User: The target is a YdhG-like domain-containing protein from Parvibaculaceae.

Target sequence: MGQQDISIESVMAEYPPKLRPTINKLRKLVREVAKSNADVGELVETLKWGQPSFLPKGPRIGTTVRMDAVSKDPVRVALYFHCQTTLVETFRELYSDTLNFEGNRAIVLDVSRPLPEAELRHCIEMALTYHKAKRTKAA

Starting minibinder: NNYEFEQELERMLRHLIYEIAAFLYNMRENRRLLRAARSREERREVEEEEEDEIDDFEEGLESFLYRFRDLYREYRRQQQ

Modelled complex:
């Protein structure tokens, strides 16, 4: 109830200034991927567990893409994915030489380095279409 | 320090309480909607939304537990 009244902008303002540009770039990247892939449809950005979170509005299209500062790390942000999916396992198979990962749930990014945008777009697209892609592939 | 830990812990607990309450409400609402459903399509729509809600809650809770462990470990380190 009360935390849904807190805006994404207020959460952004609480991040260290060094991290904000990268988090905003990631938010923009998620929106661009959703726009470029018709299977995603309407994208909803909310706060979940106090973190910026994205999910397609329609049921069983994709899974949540979440982002946040890495706790106690002044230069790192993360994209979080559902660990019970095959997503991070797949990302690691595809991009272990380009992306850094934490467990089976996160891509970890250094804000002092250029974003590997092509790799991130692909990962985000797989998350946002996760369930729909499984149905199409099985067909 | 203790003040920073207490502030972050309070924030995390507010998020946890909200997310649990919202999840429990959604599960009860889904049961009501299933009882009221008049067609196979209506039932399927509720079930698909419920699957998404469960998946999202599980992911969020697991992420929360990792963040709590990190917060608590840092607190313990500062106390030592």
């Amino acid at each position: 109830m009360g935390q849904q009244d807190i805006s994404i902008e207020s959460v952004m303002a609480e991040y260290p200034p060094k991290l904000r540009p990268t988090i905003n770039k990631l938010r923009k990247l998620v929106r661009e991927v959703a726009k470029s892939n018709a299977d995603v449809g309407e994208l909803v950005e909310t706060l979940k567990w106090g973190q910026p979170s994205f999910l397609p509005k329609g049921p069983r299209i994709g899974t949540t893409v979440r982002m946040d500062a890495v706790s106690k790390d002044p230069v790192r942000v993360a994209l979080y994915f559902h660990c019970q999916t095959t997503l991070v396992e797949t990302f690691r198979e595809l991009y272990s030489d380009t992306l850094n990962f934490e467990g089976n749930r996160a891509i970890v990014l250094d804000v002092s380095r250029p974003l590997p945008e092509a790799e991130l777009r692909h990962c985000i697209e797989m998350a946002l279409t996760y369930h729909k892609a499984k149905r199409t592939k099985a067909a | 320090n203790n003040y920073e830990f207490e502030q972050e812990l309070e924030r995390m607990l507010r998020h946890l309480i909200y997310e649990i309450a919202a999840f429990l409400y959604n599960m009860r609402e889904n049961r009501r909607l299933l009882r009221a459903a008049r067609s196979r399509e209506e039932r399927r729509e509720v079930e698909e939304e419920e699957e998404d809600e469960i998946d999202d809650f599980e992911e969020g809770l697991e992420s929360f537990l990792y963040r709590f462990r990190d917060l608590y470990r840092e607190y313990r380190r500062q106390q030592q």

How does the binder sit?

Model: All structures and outcomes here are computed, not measured. Two binder helices meet the target, with Leu16, Glu19, Phe57, Leu61 and Phe64 gathered around target Trp49. Acidic residues along the second helix face target Lys48, Arg60 and Arg66.

User: Is D52E+E59H likely to reinforce the interaction?

Model: No, it likely undermines it. Binder Asp52 and Glu59 give up salt bridges to target Arg60 and Arg66. In a shifted pose, Glu52 hydrogen-bonds to target Thr63 and His131, and His59 to target Arg105, apparently a poor exchange.

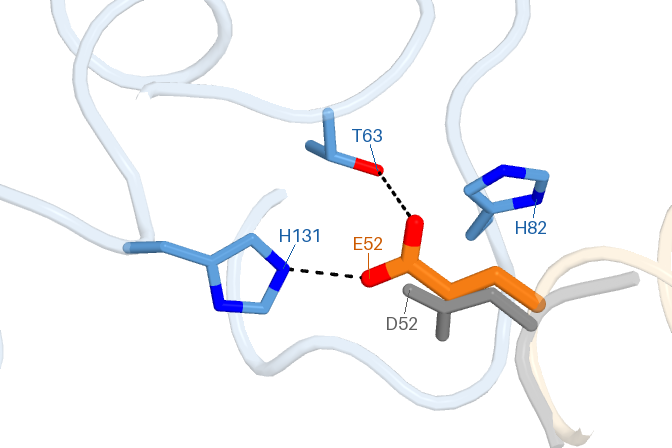
D52E near target Thr63, His82 and His131, old binder overlaid on the new pose: old side chain gray, new orange, target blue. Throughout, dashed lines are the polar contacts of just the one model drawn; only those that persist from model to model count as bonds in the text.

User: Would H15N make the binder hold more firmly?

Model: No, the predicted hold is about the same. On the first helix, Asn15 loses histidine's contacts with target Gln3 and Gly50 but still touches target Trp49, which may be enough.

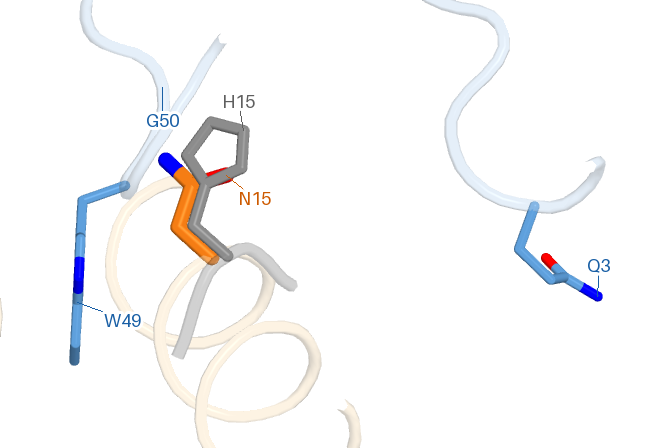
H15N with target Gln3, Trp49 and Gly50.

User: Is the D52T mutant better than the current lead?

Model: No, it is predicted to be far poorer. Neutral threonine loses aspartate's salt bridge and backbone hydrogen bond to target Arg60. Binder Glu51 and Asp55 also lose that arginine, suggesting Asp52 organizes the cluster.

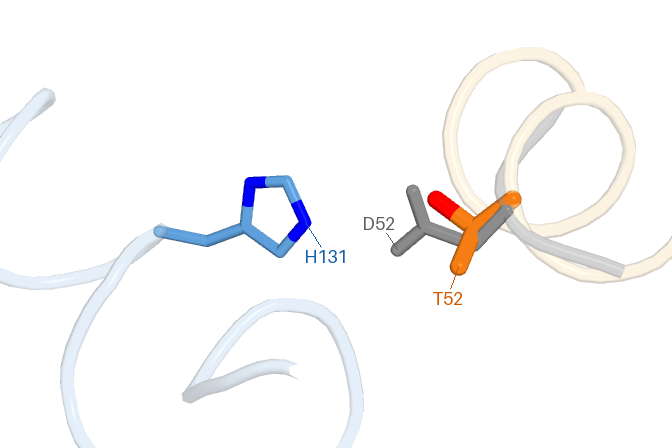
D52T near target His131, with the old binder overlaid.

User: Which way would E19V move binding?

Model: Sharply downward, in the prediction, with no reliable pose. Binder Glu19 hydrogen-bonds to the backbone of target Trp49, which valine's side chain cannot do.

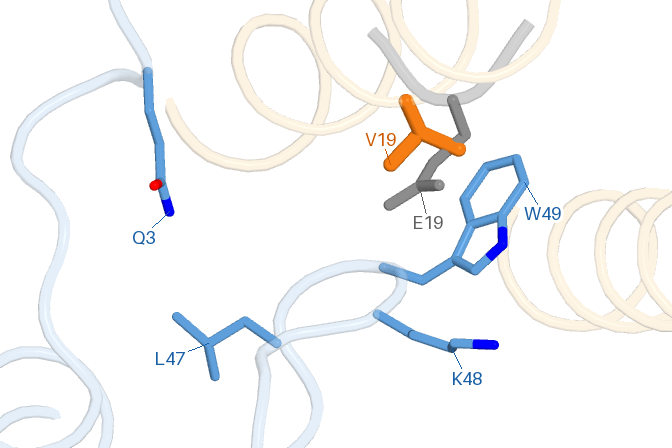
E19V with target Lys48 and Trp49.

User: Would E19K+E74D disrupt binding?

Model: Yes, severe disruption is predicted, and the placement is uncertain. Binder Glu74 has no steady target contact, so suspicion falls on replacing Glu19's hydrogen-bond acceptor with a positive donor, though the swaps are not separated.

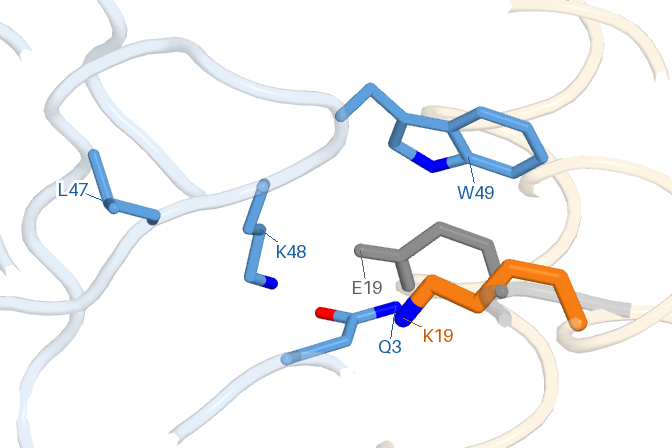
E19K with target Lys48 and Trp49.

User: Is S63G likely to strengthen the interaction?

Model: Yes, likely so, and this mutant becomes the current lead. Binder Ser63 only grazes target Gln51 and Arg105, and glycine grazes just the latter. Removing the side chain may ease the fit, but the contacts give no clear explanation.

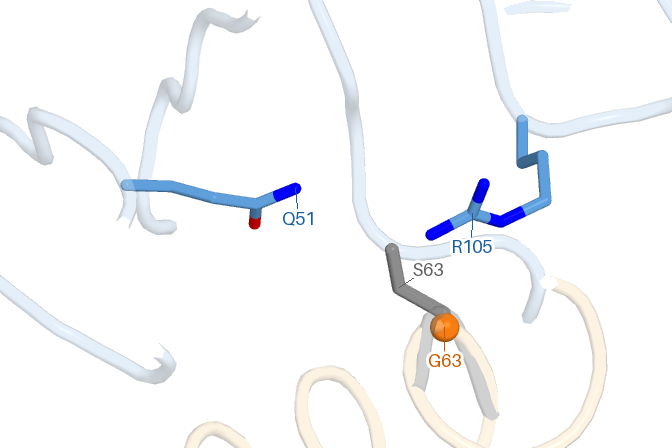
S63G with target Gln51 and Arg105.

User: Would E48L+D55Q give a firmer hold?

Model: No, a looser one is predicted. Binder Leu48 still touches target Arg60 but leaves Pro59. Gln55 keeps aspartate's contacts with target His82 but cannot form its salt bridge to Arg60. Removing negative charge here probably hurts.

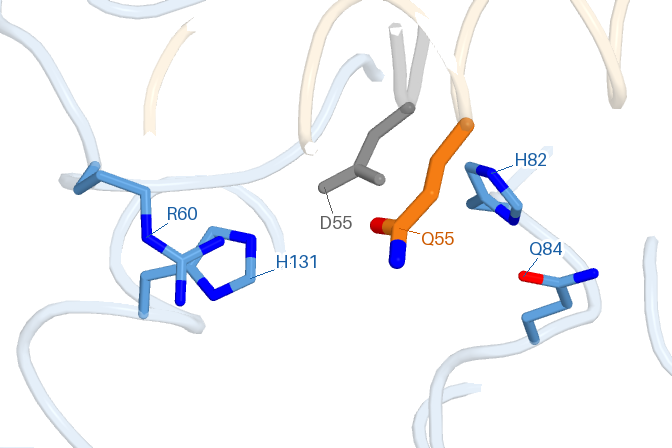
D55Q with target Arg60 and His82.

User: Does G60M beat the current lead?

Model: No, it is predicted to be much poorer, with no dependable pose. Binder Gly60 lies near target Trp49 and Arg66, where methionine probably has no room.

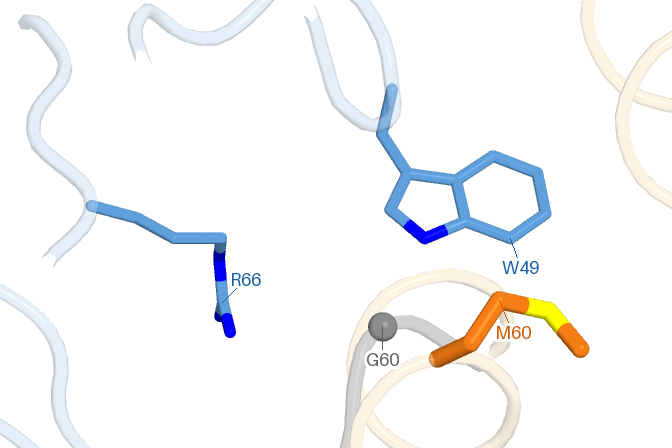
G60M with target Trp49 and Arg66.

User: Where would D56N+E59N take binding?

Model: Downward, by prediction. Binder Asn56 keeps a hydrogen bond to target Thr64, and Asn59 still touches target His82, but the pair's salt bridges to target Lys48, Arg66 and Arg105 vanish. Polarity seems no substitute for charge.

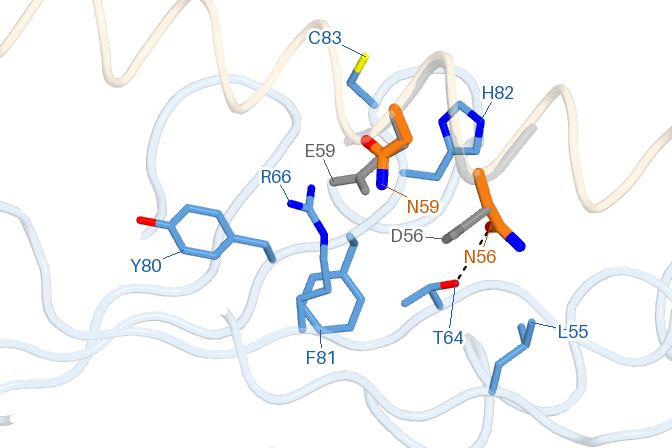
D56N+E59N with target Thr64, Arg66 and His82.

User: Would L16Q disturb binding?

Model: Yes, the predicted loss is large. Binder Gln16 touches target Trp49 as leucine does, but a polar amide probably suits this hydrophobic cluster poorly.

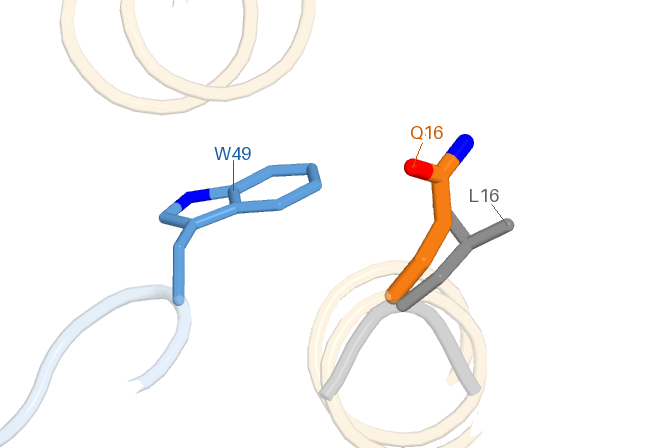
L16Q with target Trp49.

User: Is G60F+E62D likely to reinforce the interaction?

Model: No, it likely undermines it badly, leaving no trustworthy pose. Binder Glu62 only brushes target Cys83 and Gln84. Crowding by Phe60 near target Trp49 is the likelier cause, echoing methionine, though it is not isolated.

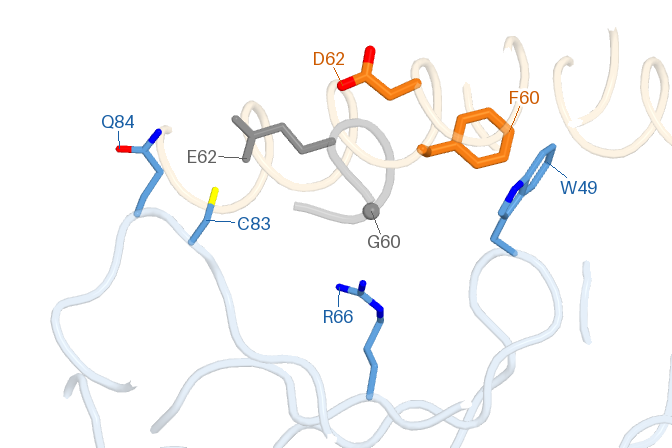
G60F+E62D with target Trp49, Arg66, Cys83 and Gln84.

User: Would the binder hold more firmly with E6I+H15N?

Model: Yes, a firmer hold is predicted, and both swaps join the current lead. Binder Asn15 hydrogen-bonds to target Gln3 and stays against Trp49, while position 6 has no steady contact before or after. H15N alone made no clear difference earlier, so neither swap can take the credit.

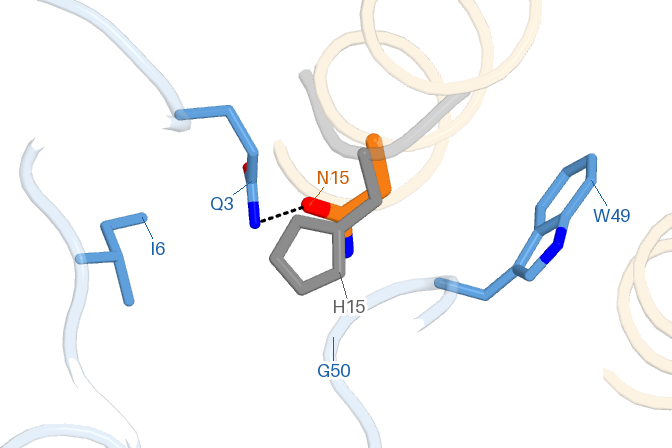
H15N with target Gln3, Ile6, Trp49 and Gly50.

User: Is E48L+D56E an improvement on the current lead?

Model: No, it is predicted to be poorer. Binder Leu48 again leaves target Pro59. Glu56 still hydrogen-bonds to target Thr64 but loses aspartate's salt bridges to target Lys48 and Arg66.

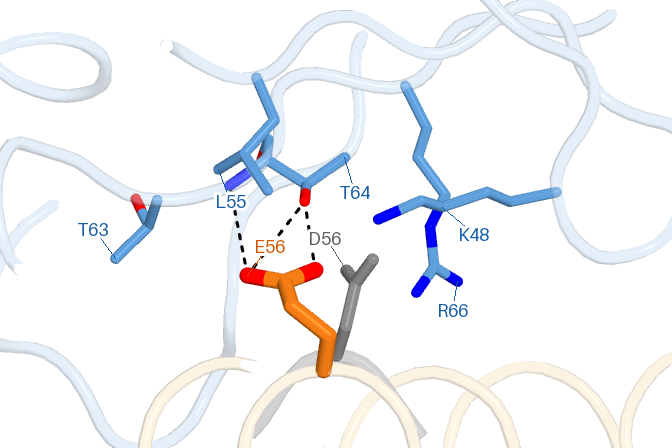
D56E with target Lys48, Thr64 and Arg66.

User: Which way does D56E alone move binding?

Model: Downward, as modelled. The same salt bridges disappear, leaving the hydrogen bond to target Thr64. The charge is unchanged, so the extra methylene probably misplaces the carboxylate.

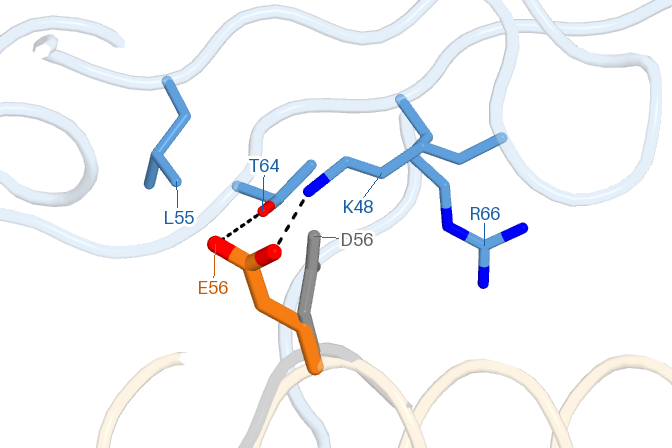
D56E with target Lys48, Leu55, Thr64 and Arg66.

User: Would R11G+D55I disrupt binding?

Model: Yes, weaker binding is predicted. Binder Ile55 rests against target His82 and Gln84 but forfeits the salt bridge to Arg60. Gly11 loses arginine's faint contacts and may destabilize the first helix, so either swap could contribute.

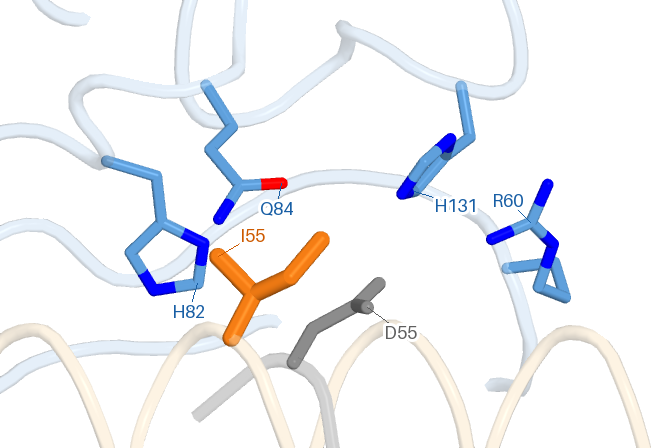
D55I with target Arg60, His82 and Gln84.

User: Is N15Y likely to strengthen the interaction?

Model: No, it likely weakens it. Tyrosine touches target Ile6, Trp49 and Gly50 but drops the hydrogen bond to Gln3. Binder Asp56 also loses target Arg66, so the bulky ring may unsettle the fit.

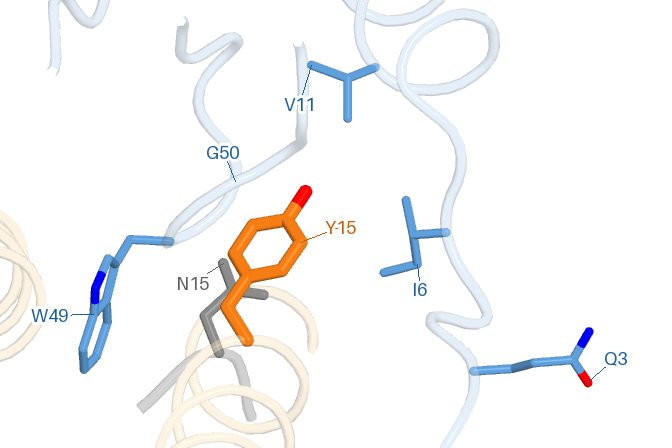
N15Y with target Gln3, Ile6, Trp49 and Gly50.

User: Would E59R tighten the hold?

Model: No, the predicted hold is far looser. Binder Glu59's salt bridge to target Arg105 and hydrogen bond to the target's Cys83 backbone give way to two neighboring positive charges. Repulsion plausibly drives the accompanying shift in pose.

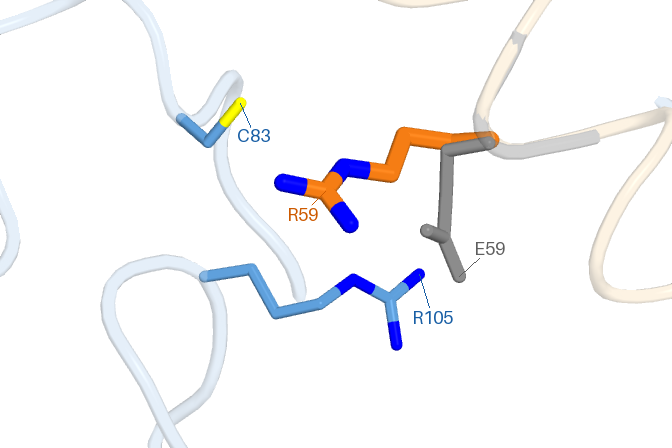
E59R with target Cys83 and Arg105, with the old binder overlaid.

User: Is the E58K mutant better than the current lead?

Model: Yes, it is predicted to bind better and becomes the current lead. Either side chain only skims target Gln84. Binder Asp56 gains a hydrogen bond to target His82 while Asp55 loses one, so any benefit seems indirect.

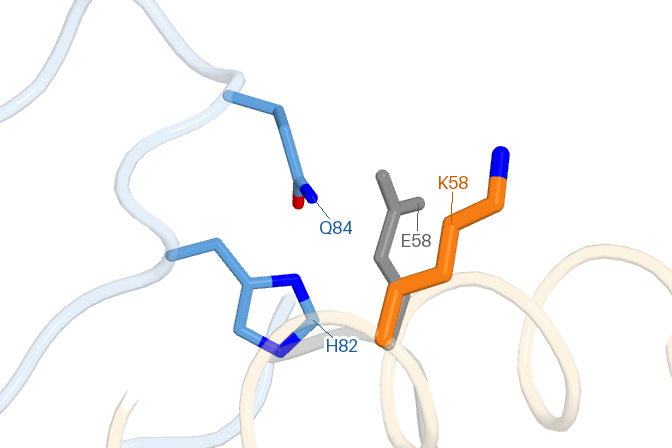
E58K with target His82 and Gln84.

User: In what direction would D55S move binding?

Model: Steeply downward, by prediction. Binder Ser55 hydrogen-bonds to target Gln84 instead of pairing with Arg60. Binder Glu51 and Asp52 also lose contacts with that arginine, suggesting these acids work together.

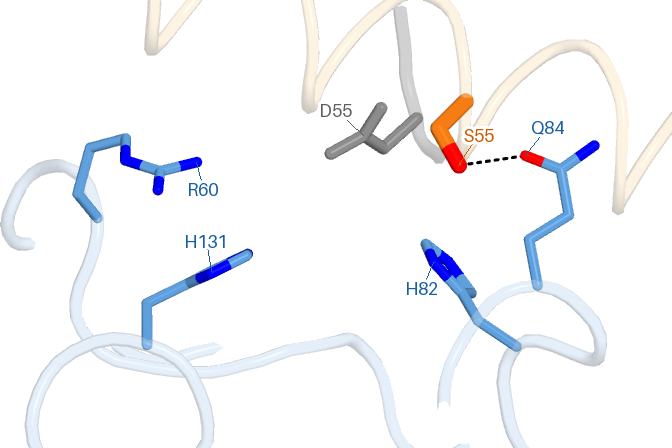
D55S with target Arg60, His82 and Gln84.

User: Which design comes out best overall?

Model: The one carrying E6I+H15N+E58K+S63G. It is predicted to bind far better than the start, with a confidently modelled interface.

Final sequence: NNYEFIQELERMLRNLIYEIAAFLYNMRENRRLLRAARSREERREVEEEEEDEIDDFKEGLEGFLYRFRDLYREYRRQQQ

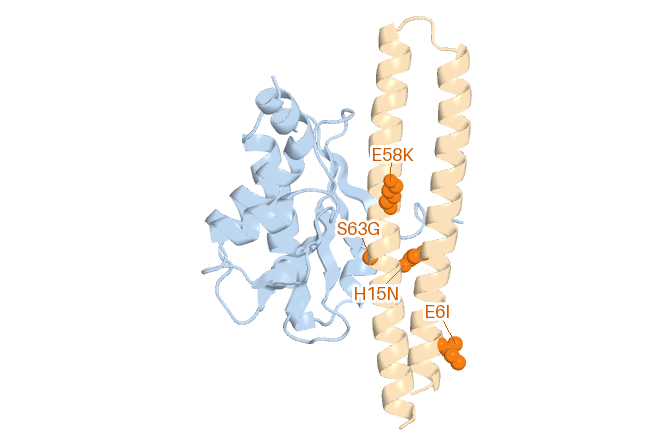
The final complex, target pale blue and binder pale orange, with changed side chains as orange spheres.

User: What does this target want from a binder?

Model: The predictions favor a hydrophobic cradle for target Trp49, made from binder Leu16, Phe57, Leu61 and Phe64, with Glu19 hydrogen-bonding to that tryptophan's backbone. They also favor acids on the second helix: Glu51, Asp52 and Asp55 for target Arg60, the short Asp56 for target Lys48 and Arg66, and Glu59 for target Arg105.

At the binder's other positions, they favor glycine at 60 and 63, asparagine over tyrosine at 15, and lysine at 58. They count against bulk at 60, a polar residue at 16, replacing Glu19, lengthening Asp56, and removing or reversing the charges that pair with the target's basic residues.